# Nanobody substitutions against a Deinococcus GAF domain

The surface this nanobody covers is made mostly of loops, bordered by stretches of strand and helix. It belongs to a GAF domain-containing protein from Deinococcus. All structures and binding outcomes here are computed predictions, and none has been measured in a laboratory.

Target sequence: MSTAPRPENEYARLMALAQYGILDTVPEESFDRLVRLASHVLQTPAAYLNFVDGHRQWSKAAAGASPVETPLSESMCAWTITQDTPMVVEDTQQDPRFCDYPMVTGQPHIRMYAGAPLITPSGHRIGTLCVTDTQVHPLSDTDLQTLQDLAALVVTEA

Starting nanobody: QVQLQESGGGLVQAGGSLRLSCAASGSTSSIDINGWYRQAPGKEREFVAGIFRDGSTKYADSVKGRFTISRDNDTVYLQMNSLKPEDTAVYYCAALVIRRGTGPYNVWYWGQGTQVTVSS

Residues are numbered sequentially along each chain, not by an antibody scheme. Each round alters the running best, initially the starting nanobody.

## Round 1: N106P

Q: Asn106, in the binder's CDR3 loop, only grazes target Asp95 and Arg97. What does proline do here?

A: It is predicted to improve binding, and N106P is carried forward. Pro106 grazes target Val88 and Arg97, while binder Pro104 stops packing against target Pro86. The contacts do not explain the gain, though proline may stiffen the loop in a useful shape.

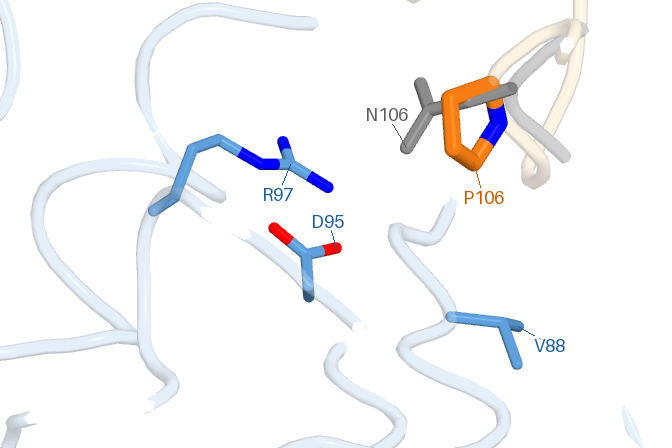
N106P near target Val88, Asp95 and Arg97, with the old side chain gray, the new one orange and target residues blue. The close-ups each come from a single predicted structure, whose polar contacts are dashed; only those that persist from model to model count as bonds in the text.

## Round 2: P104Y

Q: Pro104 in CDR3 rests against target Val88 and Leu144 and shares a backbone hydrogen bond with Val88. How does tyrosine compare?

A: The variant is a far poorer predicted binder than the running best and cannot be placed reliably on the target. The loop may depend on proline's compact, constrained ring.

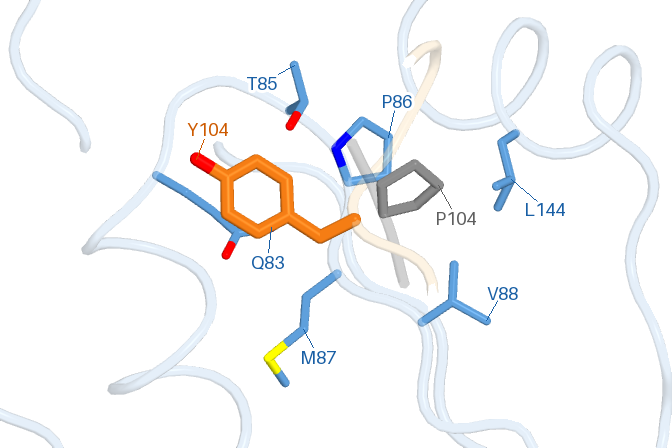
P104Y with target Pro86, Val88 and Leu144.

## Round 3: G103E

Q: Gly103 in CDR3 lightly brushes target Gln83, Thr85 and Pro86. What happens with glutamate?

A: The substitution is predicted to impair binding severely. No dependable binding geometry emerges, perhaps because the loop needs backbone angles that glycine adopts most easily.

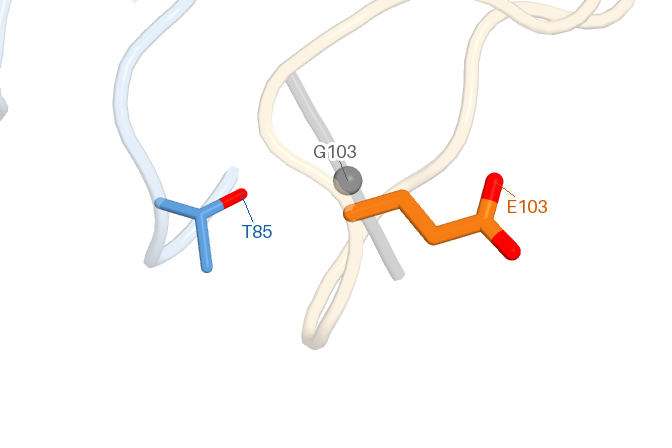
G103E beside target Thr85.

## Round 4: I33F

Q: Ile33, in the binder's CDR1, lies against target Pro96 and Arg97. How does phenylalanine fare?

A: It gives a much poorer predicted binder, whose position on the target is uncertain. The aromatic ring may not fit the space that isoleucine fills.

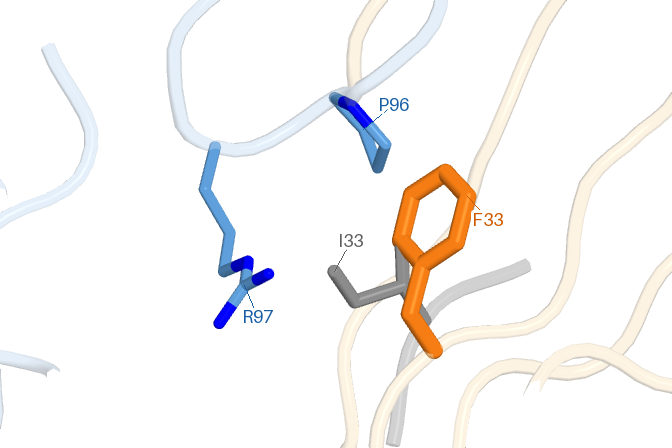
I33F with target Pro96 and Arg97.

## Round 5: G103Y

Q: What if binder Gly103, in faint contact with target Gln83, Thr85 and Pro86, becomes tyrosine?

A: Predicted binding is greatly impaired, and no contacts can be assigned with confidence. An acidic and an aromatic residue fare alike, suggesting a problem of space or backbone shape more than charge.

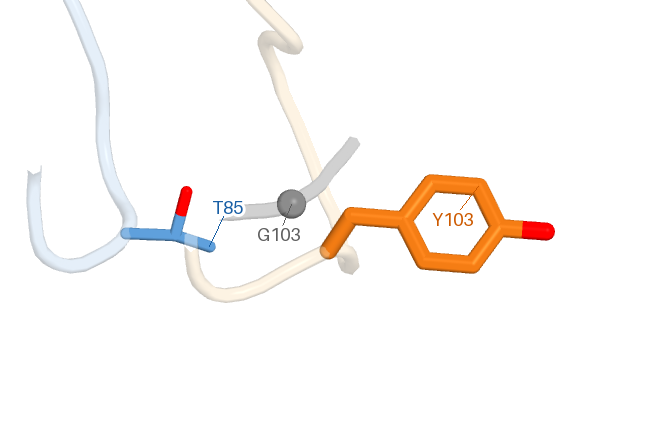
G103Y beside target Thr85.

## Round 6: P104H

Q: Binder Pro104 touches target Leu144 and Val88, pairing backbones with the latter. What is the effect of histidine?

A: The result is a far poorer predicted binder with no trustworthy placement. Like tyrosine, histidine adds bulk and frees the backbone, and either could unsettle the loop.

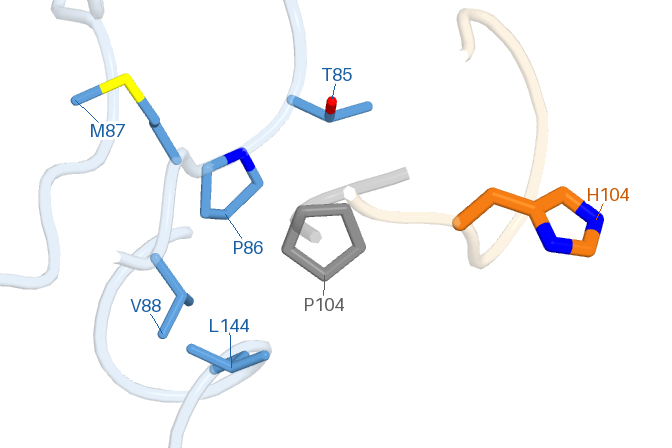
P104H laid onto the earlier design's pose, with target Pro86, Val88 and Leu144.

## Round 7: Y105F

Q: Tyr105 in CDR3 sits against target Val88, Glu90 and Leu144. What follows when phenylalanine replaces it, removing the hydroxyl?

A: This is a far better predicted binder, and N106P/Y105F becomes the running best. The ring occupies a different site, against target Thr80, Gln83, Thr85, Pro86 and Met87, and the Phe105 backbone hydrogen-bonds to those of target Pro86 and Val88.

Other contacts shift too. Binder Pro104 gives up its bond and packing with target Val88, while the backbones of binder Ile98 and Arg100 gain hydrogen bonds to target Gln83. Binder Glu44 comes near target Asp91, a possible repulsion. Without a hydroxyl that needs water or a polar partner, the ring is probably easier to bury, letting CDR3 settle differently.

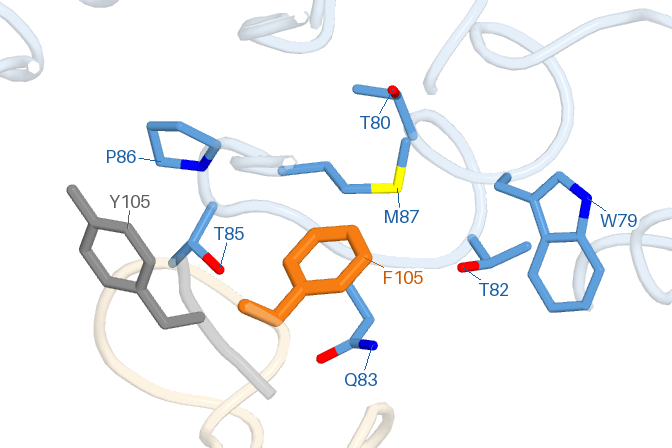
Y105F with target Thr80, Gln83, Thr85, Pro86 and Met87.

## Round 8: I98R

Q: Ile98 in CDR3 now hydrogen-bonds through its backbone to target Gln83. What does arginine do?

A: It is predicted to impair binding sharply against the new running best. Arg98 merely skims target Thr82, and both it and binder Arg100 lack the bonds to Gln83. Isoleucine's branched side chain may help position this stretch of backbone.

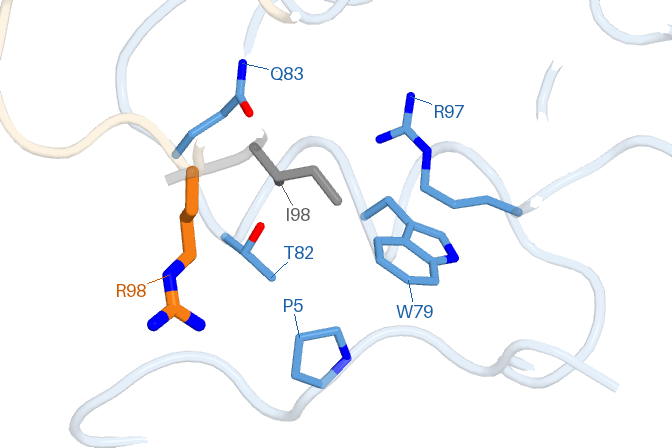
I98R with target Trp79, Thr82 and Gln83.

## Round 9: G103T

Q: In the running best, binder Gly103 makes a backbone hydrogen bond to target Thr85. How does threonine compare?

A: It makes a much poorer predicted binder, with no reliable model of the complex. Threonine restricts backbone angles and may disfavor the turn that glycine allows.

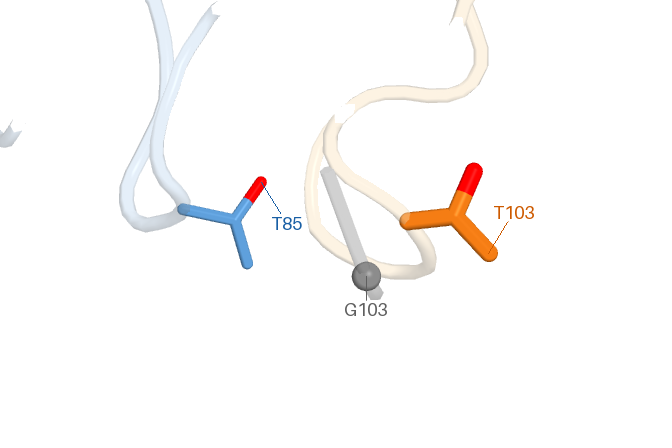
G103T beside target Thr85.

## Round 10: T102D

Q: Thr102 in CDR3 has only marginal contact with target Thr85. What comes of placing aspartate there?

A: Predicted binding is essentially unchanged, so the running best keeps threonine. Asp102 meets Thr85 just as lightly, suggesting that neither side chain contributes much to the interface.

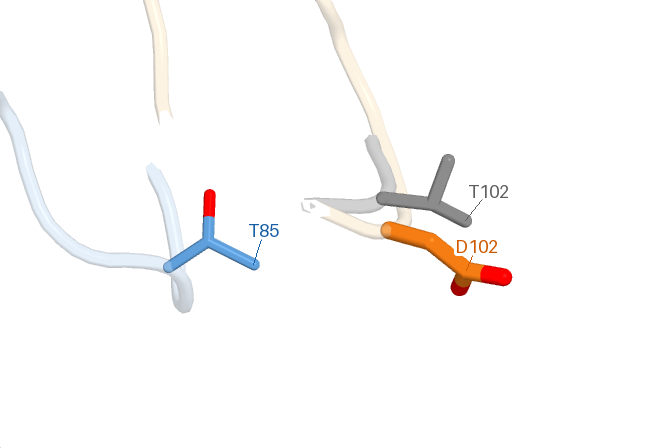
T102D beside target Thr85.

## Round 11: G103E

Q: With Phe105 in the binder and the Gly103 backbone bonded to target Thr85, how does glutamate fare at position 103?

A: As in round 3, it is predicted to impair binding severely, leaving the docking uncertain. The preference for glycine appears to hold in both arrangements of the loop.

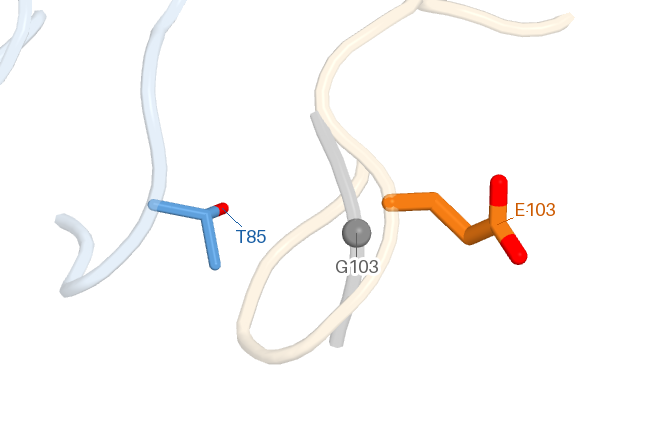
G103E next to target Thr85.

## Round 12: I33L

Q: Binder Ile33 contacts target Pro96 and Arg97. What happens with its isomer, leucine?

A: The variant is a far poorer predicted binder and has no well-defined placement. Size and hydrophobicity hardly change, so this result, alongside I33F, points to a need for isoleucine's particular branching.

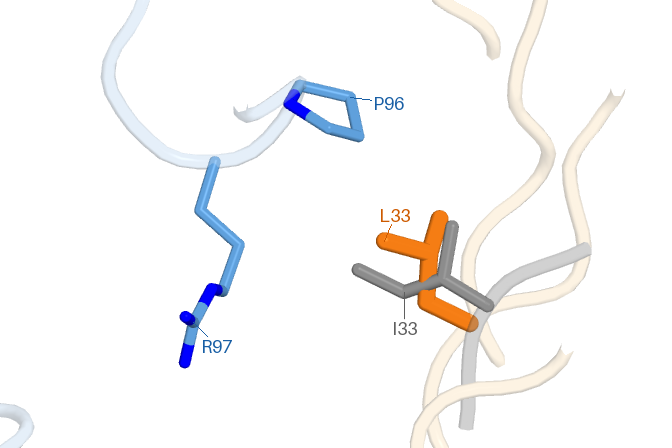
I33L with target Pro96 and Arg97.

## Round 13: F105V

Q: Binder Phe105 nestles among target Thr80, Gln83, Thr85, Pro86 and Met87, with backbone bonds to Pro86 and Val88. What does valine do in its place?

A: Predicted binding is heavily impaired, and the new contacts are unresolved. Valine is hydrophobic too, but is probably too short to fill the ring's site.

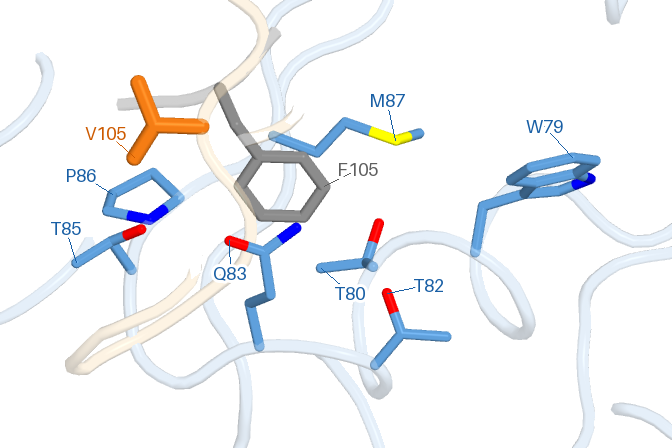
F105V laid onto the earlier design's pose, with target Thr80, Gln83 and Met87.

## Round 14: F105G

Q: What if glycine replaces binder Phe105, with its ring in that same site and its backbone bonded to target Pro86 and Val88?

A: A much poorer predicted binder results. Gly105 keeps those backbone bonds, but the ring's packing disappears. Binder Ile98 and Arg100 lose their bonds to target Gln83, while binder Arg99 gains one to the backbone of target Thr82. Backbone pairing apparently cannot make up for the ring.

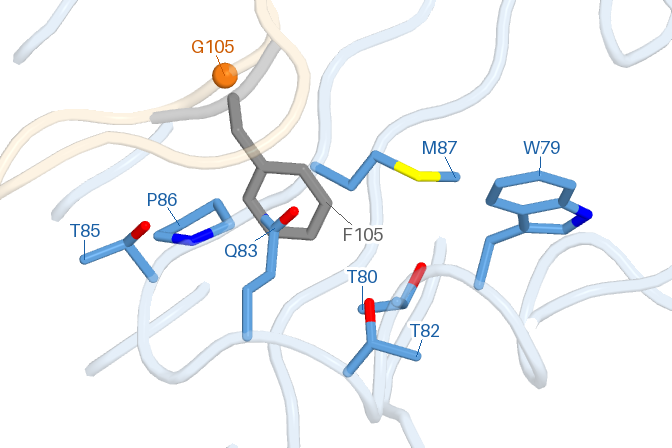
F105G with target Thr80, Thr82, Gln83 and Pro86.

## Round 15: P106S

Q: Binder Pro106 makes glancing contact with target Met87, Val88 and Arg97. How does serine compare?

A: It is predicted to impair binding greatly, with no convincing bound arrangement. Proline outperforms both asparagine and serine despite touching so little, which fits a role in shaping the loop.

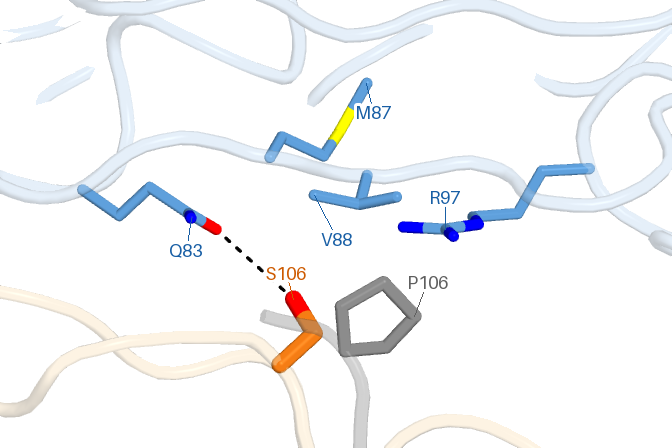
P106S with target Met87, Val88 and Arg97.

## Round 16: I98W

Q: Binder Ile98 meets target Gln83 through a backbone hydrogen bond. What is the effect of tryptophan?

A: The design is a far poorer predicted binder. Trp98 leans on target Trp79, but the bonds from binder positions 98 and 100 to Gln83 vanish. Binder Phe105 trades packing against target Thr80 and Gln83 for Val88, and binder Pro104 regains contact with target Pro86 and its backbone bond to Val88. Like arginine, the larger residue seems to disturb the loop's fit.

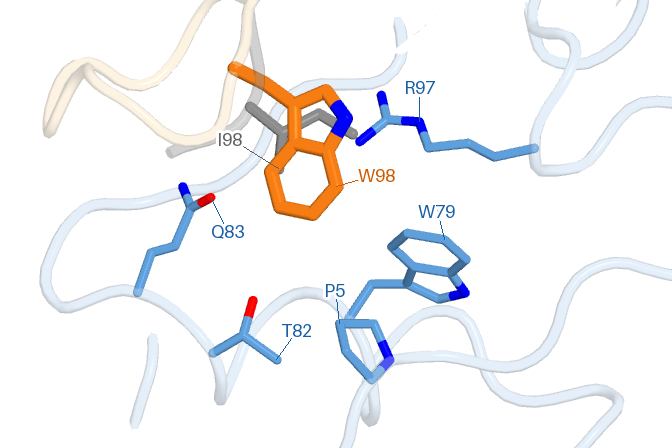
I98W with target Trp79, Thr82 and Gln83.

## Round 17: P104L

Q: In the running best, binder Pro104 rests against target Leu144. What happens when leucine replaces the proline?

A: Predicted binding is strongly impaired, and the complex cannot be modelled with confidence. Leucine fares poorly like tyrosine and histidine, so proline's shape probably matters more than hydrophobic contact alone.

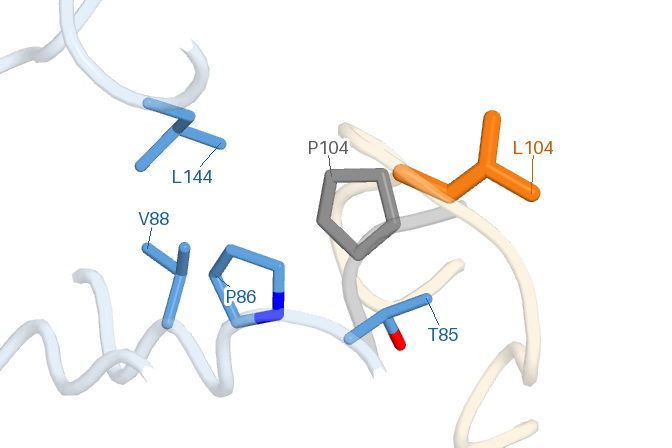
P104L with target Pro86, Val88 and Leu144.

## The overall best: N106P/Y105F

N106P/Y105F is a far better predicted binder than the starting nanobody, and its interface is modelled with confidence.

Final sequence: QVQLQESGGGLVQAGGSLRLSCAASGSTSSIDINGWYRQAPGKEREFVAGIFRDGSTKYADSVKGRFTISRDNDTVYLQMNSLKPEDTAVYYCAALVIRRGTGPFPVWYWGQGTQVTVSS

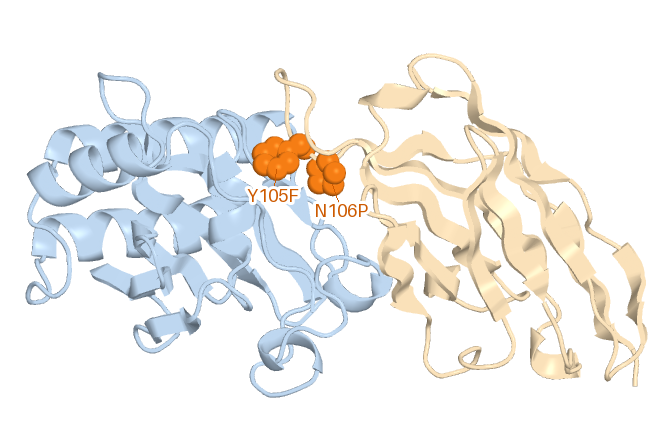
The final complex, with the target pale blue, the binder pale orange and the N106P/Y105F side chains as orange spheres.

## What this target wants from a binder

The predictions favor a CDR3 that hydrogen-bonds through its backbone to target Gln83, Thr85, Pro86 and Val88, and sets a nonpolar aromatic ring, binder Phe105, against target Thr80, Met87 and their neighbors. They prefer branched Ile98, small Gly103 and rigid Pro104 and Pro106 in the binder, probably to shape that loop. Position 102 accepts threonine or aspartate.

Around target Pro96, the favored design packs hydrophobic Ile33, Phe47 and Phe52. Binder Tyr37 hydrogen-bonds to the backbone of target Gln94, and binder Lys58 forms a salt bridge with target Asp100. Of these binder residues, only Ile33 is tested by substitution.

The predictions argue against adding a side chain at binder position 103, replacing either proline, shrinking Phe105 or restoring its hydroxyl, enlarging Ile98, or exchanging Ile33 even for leucine.